# Designing a minibinder for proteasome assembly chaperone 3

The target is proteasome assembly chaperone 3 from Sordariomycetes: MATNQNEVVQVSIPLPRSLDTRIFIRLATQAKALVLSLTTASQEELGAPRPMGSFVYALPDRFNPQQAIATTLFSAESSLEFTTRVAKLVARKTQLPVYVTNSISLESTGMGGTVEEEMEAFKGVAEAIISNLPKTVLPS

The starting design is an 80-residue minibinder: MKEIKKFAKEFVRFAKKYGKLPLVENGEEEKLSEEEKALQKEMDDFLKTIHKIFSEGTEEEREYLIYLLQNAEELLKEED

Folding the sequences together gives this model.
Amino acid sequence: MATNQNEVVQVSIPLPRSLDTRIFIRLATQAKALVLSLTTASQEELGAPRPMGSFVYALPDRFNPQQAIATTLFSAESSLEFTTRVAKLVARKTQLPVYVTNSISLESTGMGGTVEEEMEAFKGVAEAIISNLPKTVLPS
Amino acid sequence: MKEIKKFAKEFVRFAKKYGKLPLVENGEEEKLSEEEKALQKEMDDFLKTIHKIFSEGTEEEREYLIYLLQNAEELLKEED
Repeated sequence: MATNQNEVVQVSIPLPRSLDTRIFIRLATQAKALVLSLTTASQEELGAPRPMGSFVYALPDRFNPQQAIATTLFSAESSLEFTTRVAKLVARKTQLPVYVTNSISLESTGMGGTVEEEMEAFKGVAEAIISNLPKTVLPS
Repeated sequence: MKEIKKFAKEFVRFAKKYGKLPLVENGEEEKLSEEEKALQKEMDDFLKTIHKIFSEGTEEEREYLIYLLQNAEELLKEED
């Protein structure tokens, strides 16, 4: 049986209250770390380049295991907070280093990215990531 | 350290130009062109190297790479 090193999961979920835009999630396992890539695209945007967005590195906090420490590597101002929240969540859940790139745009939500729409998007992304974590990276 | 700086320049140039990620789900990988597959592999290779430096490098090497990425615009202005 093939090893599960470099395992990749790719899924998409709807962007909140959007008719045709989806959030695409790529989750890769590399050498006891997780690499997450998040972006939005509509059908018309498939095949077009996307910026990488914000790039955040998170580690679990050894002294406070229900917390994580995040370091911003690149900042795209509009996406940094969302990216940091995702990175910290996954680092806490898996107890592994996590790298997240994120260029999710909330402009195509029903109300253009209200706080409620952002919270709904975060909950959906978090649920999709956690549901698709490989068993090899889940804490015992 | 000169090797880390060269790597960081290459990564930042790549990320600004070809930061696109494949927009497919599992089971749809055949929809990707050969060019898209190559770009995905190149990005994965960059990230693998970053992780190797962060996990196996010295504290000085990690801090230097972080500094370079956080100052990517200045890094791109340098000729070398």

All structures and binding changes described here are computed predictions, not measurements.

## Step 1: Lys20→Ala

The Lys20→Ala variant shows better predicted binding than the starting design. This binder loop position keeps its backbone hydrogen bond with target Arg50, while its packing shifts from target Pro49 to Arg50 itself. Binder Phe11 loses contact with target Met52. A short side chain may let the loop settle against Arg50 without bringing a like charge close. This variant becomes the reference, the best design so far, on which new mutations are made.

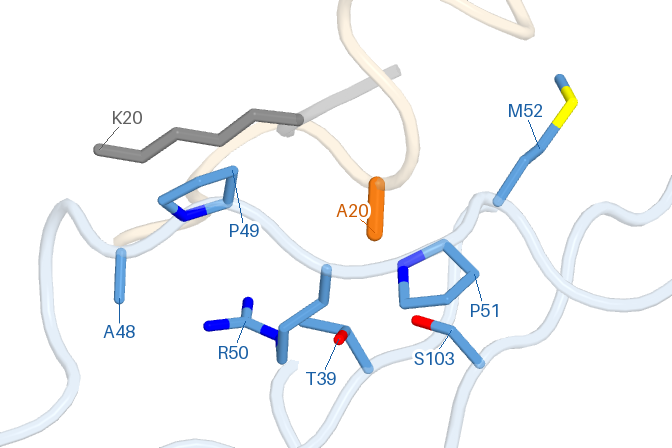
Lys20→Ala, with the old side chain in gray, the new one in orange, and target residues including Pro49 and Arg50 in blue. These views use one predicted model apiece and draw its polar contacts as dashes; a bond that most other predictions lack is treated as absent in the text.

## Step 2: Lys48→Ala

Computed against the reference, Lys48→Ala is flat for binding. In the binder's second helix, Lys48 makes a backbone hydrogen bond to target Gln30, which alanine only grazes. That contact appears to matter little, and the reference stays.

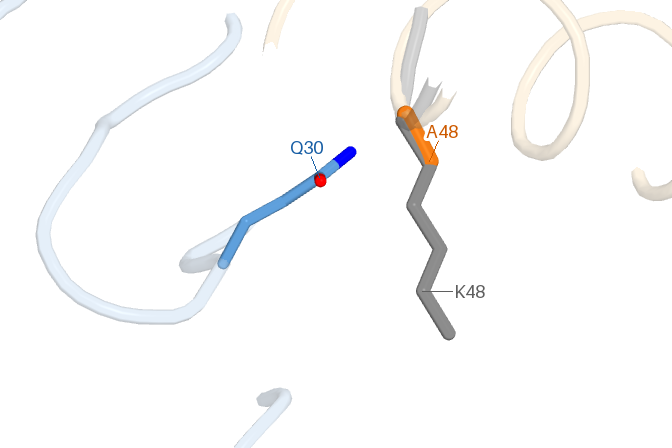
Lys48→Ala beside target Gln30.

## Step 3: Phe54→Gln

Basically, Phe54→Gln pushes predicted binding sharply downward. The phenylalanine, in the binder's second helix, nestles against target Tyr57, Leu73 and Tyr99, whereas glutamine keeps only Tyr57. Other binder contacts with target Met52, Leu73 and Phe74 also disappear. A polar amide is probably a poor substitute for a broad ring on this hydrophobic patch, and Phe54 stays.

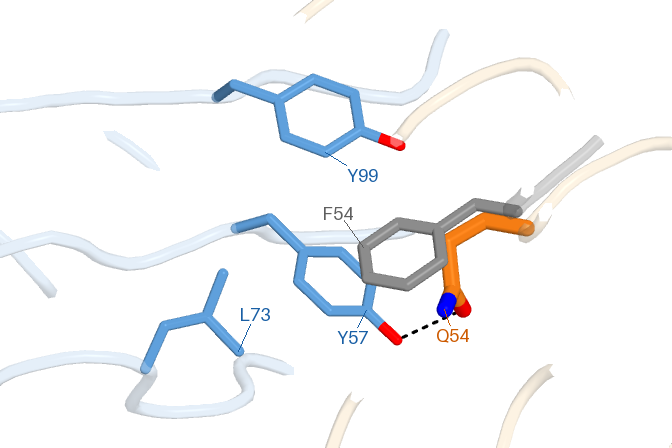
Phe54→Gln with target Tyr57, Leu73 and Tyr99.

## Step 4: Leu23→Met

In the Leu23→Met variant, predicted recognition of the target is intact. The binder's loop leucine rests on target Phe24, Arg26, Ser37 and Thr39, while methionine merely brushes target Phe24 and Leu46. The contacts do not explain why this looser fit is tolerated. The reference is unchanged.

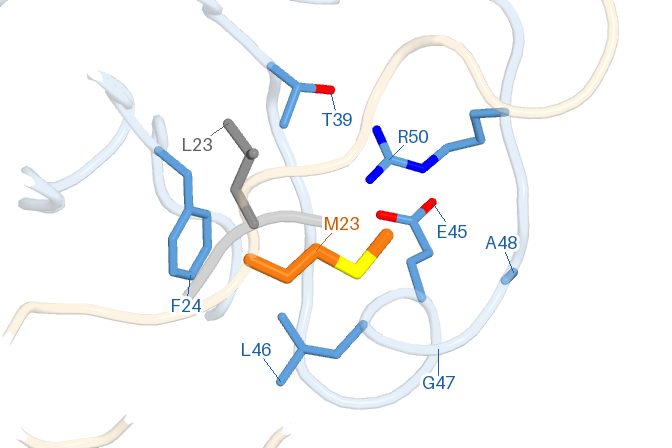
Leu23→Met near target Phe24, Thr39 and Leu46.

## Step 5: Leu47→Met

When Leu47→Met is introduced into the reference, predicted binding improves. In the binder's second helix, methionine keeps leucine's contact with target Phe55 and also reaches target Val35. Nearby, binder Ile50 gains contact with target Tyr99. The longer, flexible side chain seems to fill this nonpolar surface more fully. Met47 joins Ala20 in the reference.

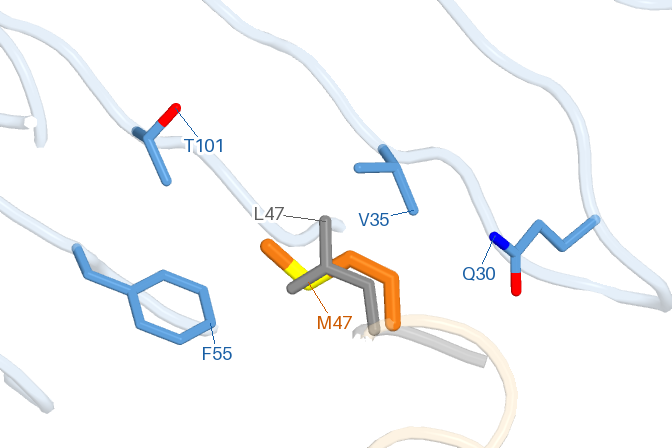
Leu47→Met with target Gln30, Val35, Phe55 and Thr101.

## Step 6: Ala15→Leu, Leu21→Asp, Glu25→Arg

Introduced into the reference, Ala15→Leu, Leu21→Asp and Glu25→Arg produce a large loss in predicted binding. In the binder's first helix, Leu15 keeps target Met52 and adds target Phe74, but binder Phe11 and Val12 lose that ring. In the loop, Asp21 trades a faint touch on target Arg50 for a hydrogen bond to target Ser37, and Arg25 leaves target Val11 and Ser12 for Gly47 and Ala48.

Binder Ala20 also loses its backbone bond with target Arg50. The new contacts may displace more useful ones, though no single mutation can be blamed. None is kept.

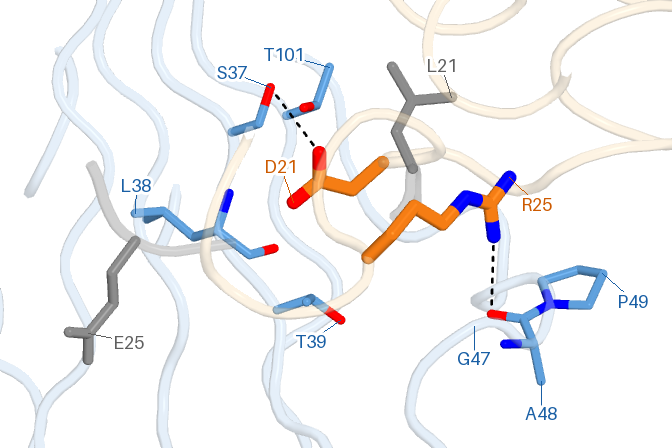
Glu25→Arg and Leu21→Asp near target Ser37, Gly47 and Ala48, with the old binder laid onto the new pose.

## Step 7: Ala20→Glu, Gln40→Tyr, His51→Met

The variant carrying Ala20→Glu, Gln40→Tyr and His51→Met shows essentially unchanged predicted binding. Binder Glu20 retains alanine's contacts, reaches target Met52 and Ser103, and hydrogen-bonds to target Thr101. In the second helix, Tyr40 leans on target Arg26, which glutamine only skimmed.

Binder Met51 still touches target Tyr99 but gives up histidine's hydrogen bonds to that residue and to target Ala31, and its other packing moves from target Ala33 and Pro97 to Gln30 and Val35. Gains and losses may cancel. The reference stays.

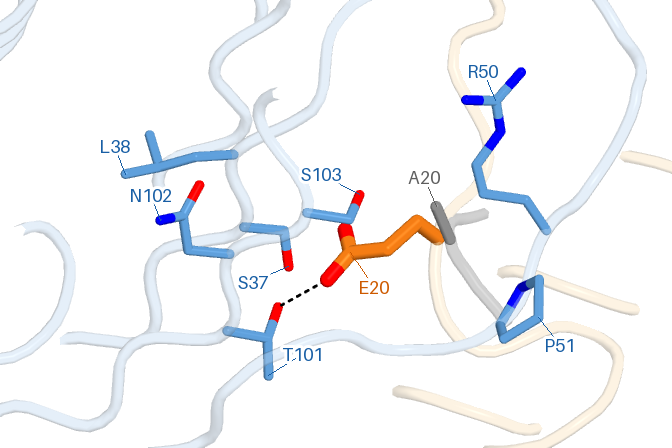
Ala20→Glu near target Arg50, Thr101 and Ser103.

## Step 8: Glu25→Ala, Asn26→Val, Leu69→Gly

Computed against the reference, the combination of Glu25→Ala, Asn26→Val and Leu69→Gly is strongly negative for binding. In the reference, binder loop residues Glu25 and Asn26 hold the target strand from Val9 to Ser12, while Leu69, in the binder's third helix, covers target Leu73 and Phe74.

The variant cannot be placed reliably on the target, so its contacts are unknown. Losing polar loop side chains could hurt, as could a glycine that removes packing and may destabilize the helix. The mutations are dropped.

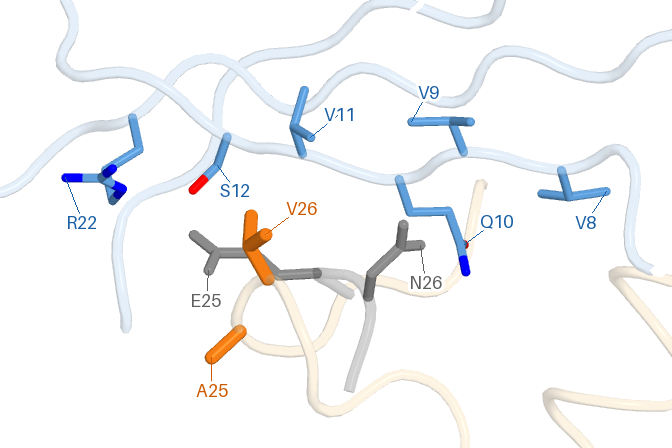
Asn26→Val and Glu25→Ala near target Val9, Gln10, Val11 and Ser12, with the variant laid onto the earlier design's pose.

## Step 9: Phe11→Ala, Glu25→Arg, Phe54→Ile

Together, Phe11→Ala, Glu25→Arg and Phe54→Ile push predicted binding far downward. In the binder's first helix, Ala11 loses the ring's hold on target Phe55 and Phe74, although binder Ala72 picks up the latter. Binder Arg25 abandons target Val11 and Ser12 for a hydrogen bond to target Gln43, and binder Asn26 loosens on target Gln10. Isoleucine at position 54 keeps target Tyr57 and Tyr99 but misses Leu73.

Thinner aromatic packing is a plausible cause, but it cannot be separated from the loop change. The reference stays.

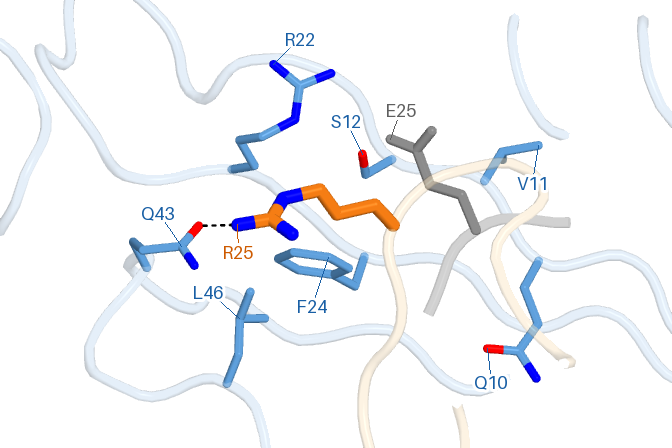
Glu25→Arg with target residues including Val11, Ser12 and Gln43.

## Step 10: Glu79→Pro

In the Glu79→Pro variant, modelled recognition of the target is about the same. This loop position near the binder's C terminus makes no lasting target contact with either side chain, which probably explains the indifference. The reference keeps Glu79.

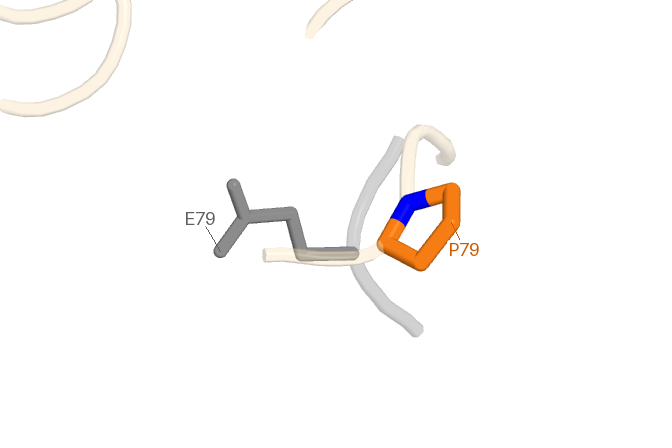
Glu79→Pro, with no target residue close enough to be drawn.

## Step 11: Ala72→Asp

When Ala72→Asp is introduced into the reference, predicted binding is left essentially unchanged. From the binder's fourth helix, alanine and aspartate alike only graze target Phe74. The position may be exposed enough to carry a charge without burying it. The reference keeps Ala72.

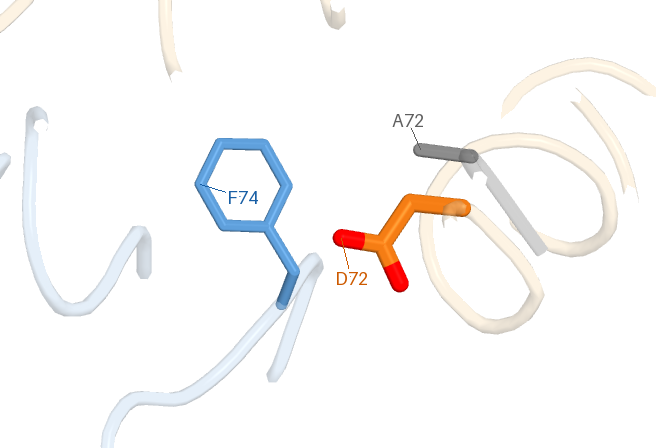
Ala72→Asp beside target Phe74.

## Step 12: Ala20→Ser, Asn26→Lys, Ile50→Trp

Introduced into the reference, Ala20→Ser, Asn26→Lys and Ile50→Trp produce a steep loss in predicted binding. Binder Ser20 holds on to target Arg50 but loses Thr39. Binder Lys26 retains only the backbone-to-backbone bond with target Gln10, shedding asparagine's other strand contacts. In the second helix, Trp50 adds target Leu73 to isoleucine's partners, Phe55 and Tyr99.

Meanwhile, binder Phe11 and Val12 come off target Phe74, and binder Glu25 loses target Val11 while gaining a salt bridge with target Arg22. The bulky tryptophan might disturb neighboring packing, but it is not tested alone. Nothing carries forward.

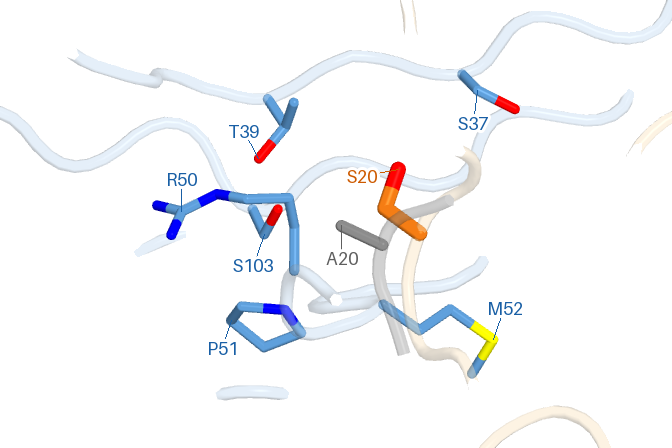
Ala20→Ser near target Thr39, Arg50 and Met52.

## Step 13: Phe11→Leu

The Phe11→Leu variant shows poorer predicted binding. Binder Phe11 lies against target Phe55 and Phe74, whereas leucine finds no stable partner. New contacts from binder Ala15, Tyr18 and Gly19 to target Phe74, Pro49 and Arg50, respectively, do not make up the difference. Since leucine is also hydrophobic, the ring's reach or shape appears to matter. Phe11 stays.

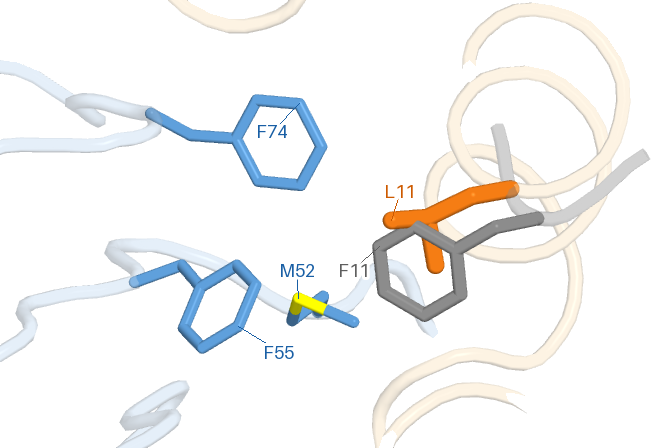
Phe11→Leu with target Met52, Phe55 and Phe74.

## Step 14: Ala15→Leu, Val24→Ile, Phe54→Val

For Ala15→Leu, Val24→Ile and Phe54→Val, the computed outcome against the reference is strongly negative for binding. Binder Leu15 again reaches target Phe74 as binder Phe11 loses it. Loop residue Ile24, like valine, only skims the target, although its neighbors gain contacts with target Ser37 and Gln10. Binder Val54 keeps target Tyr57 but loses Leu73 and Tyr99.

Crowding at position 15 and underfilling at position 54 could both contribute. All three mutations are set aside.

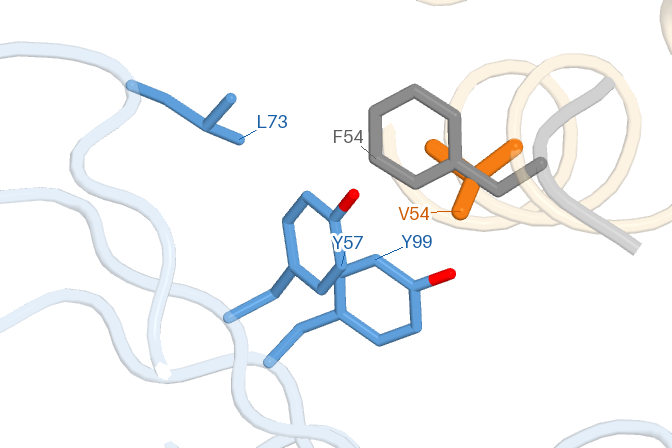
Phe54→Val with target Tyr57, Leu73 and Tyr99.

## Step 15: Leu23→Met, Asn26→Ser, Glu42→Leu

Basically, Leu23→Met, Asn26→Ser and Glu42→Leu push predicted binding upward. Binder Met23 keeps leucine's contacts with target Phe24, Arg26 and Thr39 and adds Ile25 and Ser37. Binder Ser26 packs less than asparagine but preserves the hydrogen bonds to target Gln10. Position 42, in the second helix, has no persistent target contact before or after.

Elsewhere, binder Ala15 and Lys17 gain backbone bonds with target Met52 and Arg50, respectively, and Ala15 meets target Phe74. The loop and first helix may be better seated. Leu23→Met alone is neutral in step 4, on an earlier reference, so the credit goes to the combination, which becomes the new reference.

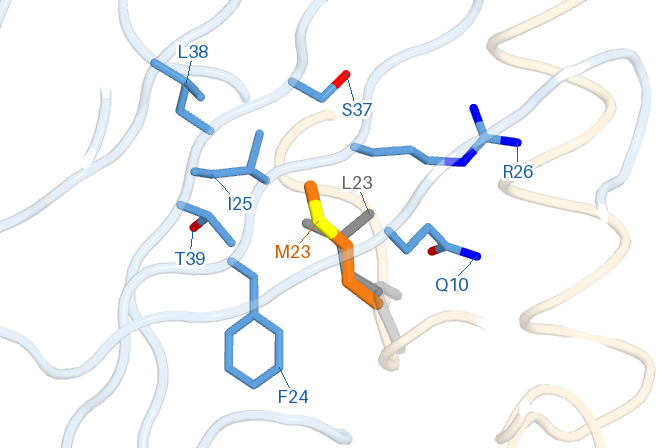
Leu23→Met with target Phe24, Ile25, Arg26, Ser37 and Thr39.

## Step 16: Lys16→Glu, Gln40→Ile, Met43→Asn

With Lys16→Glu, Gln40→Ile and Met43→Asn, predicted recognition of the target is intact. Position 16, in the binder's first helix, remains at the fringe near target Pro51. In the second helix, Ile40 loses glutamine's hydrogen bond to target Gln10 and most of its contact with target Arg26, while Asn43 only brushes target Met52, where methionine rested.

Binder Met47 gains Met52 as it loses target Tyr99, which may partly compensate. The reference stays.

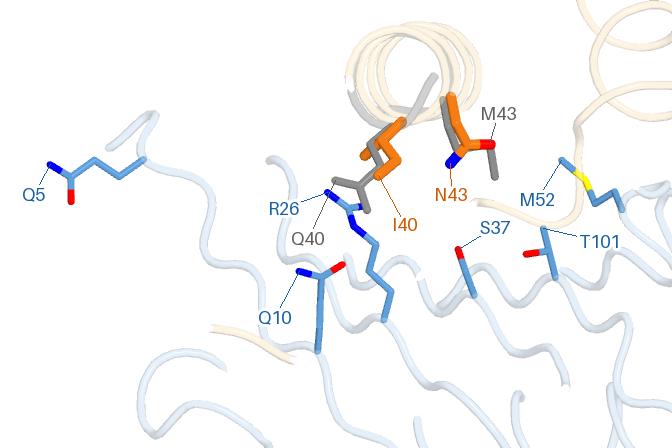
Met43→Asn and Gln40→Ile near target Gln10, Arg26 and Met52.

## Step 17: Glu30→Asp, Lys48→Ala, Ala72→Ser

When Glu30→Asp, Lys48→Ala and Ala72→Ser enter the reference, modelled binding is left essentially unchanged. Binder loop position 30 still has no regular target partner. Binder Ala48 makes a backbone hydrogen bond to target Gln30, which lysine only grazes here, and binder Ser72 just reaches target Phe74. All three positions seem peripheral, and no mutation is kept.

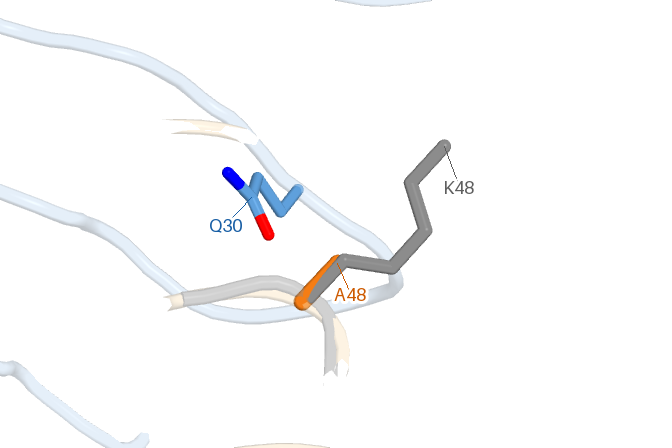
Lys48→Ala next to target Gln30.

## Step 18: Lys16→Glu

Introduced into the reference alone, Lys16→Glu produces no net change in predicted binding. Lysine lightly touches target Pro51, and glutamate adds only a faint contact with target Arg50. No salt bridge forms, which may be why reversing the charge brings no benefit. The reference stays.

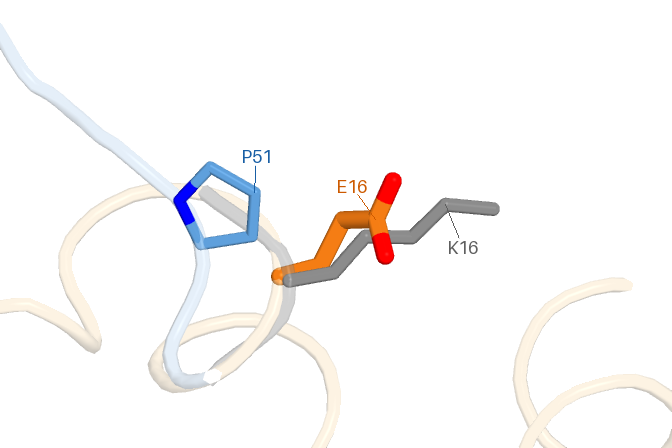
Lys16→Glu beside target Pro51.

## The final design

The best design is the reference from step 15, carrying Lys20→Ala, Leu23→Met, Asn26→Ser, Glu42→Leu and Leu47→Met. Its predicted binding is far better than the starting design's, and its interface is modelled with confidence.

Its sequence is: MKEIKKFAKEFVRFAKKYGALPMVESGEEEKLSEEEKALQKLMDDFMKTIHKIFSEGTEEEREYLIYLLQNAEELLKEED

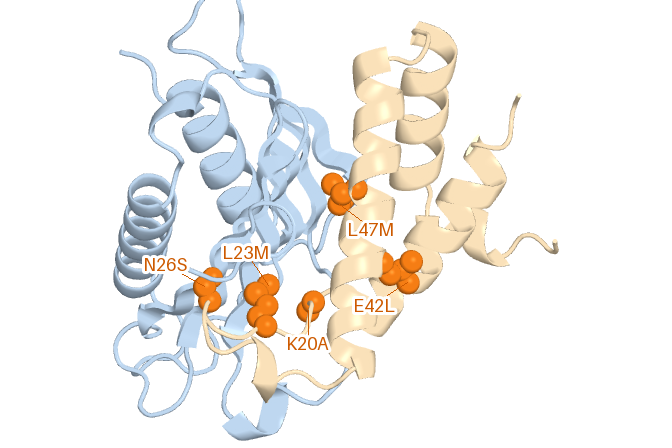
The final complex, with the target in pale blue, the binder in pale orange, and side chains that differ from the start as orange spheres.

## What this target wants from a binder

The predictions favor aromatic rings on the target's hydrophobic face: binder Phe11 against target Met52, Phe55 and Phe74, and binder Phe54 against target Tyr57, Leu73 and Tyr99. Every variant that replaces either ring fares worse. Methionine is preferred to leucine at binder position 47, apparently because it spans target Val35 and Phe55. Binder Ile50 and Leu69 extend this nonpolar layer, though neither is tested alone.

Along the binder loop, the predictions favor alanine over lysine at position 20, with its backbone bonded to target Arg50. The best design also has Met23 lying across the target strands, Glu25 hydrogen-bonded to target Ser12, and a small polar Ser26 bonded to target Gln10, although the support for these comes from combined mutations. Binder positions 16, 48, 72 and 79 tolerate the substitutions tried.

The clearest thing to avoid is trading either phenylalanine for a smaller or polar side chain. Leucine at 15, arginine at 25, tryptophan at 50 and glycine at 69 also deserve caution, since they appear only in combinations with much weaker predicted binding. Added contacts are no guarantee of progress: whenever binder Phe11 loses target Phe74, predicted binding falls, whatever is gained elsewhere.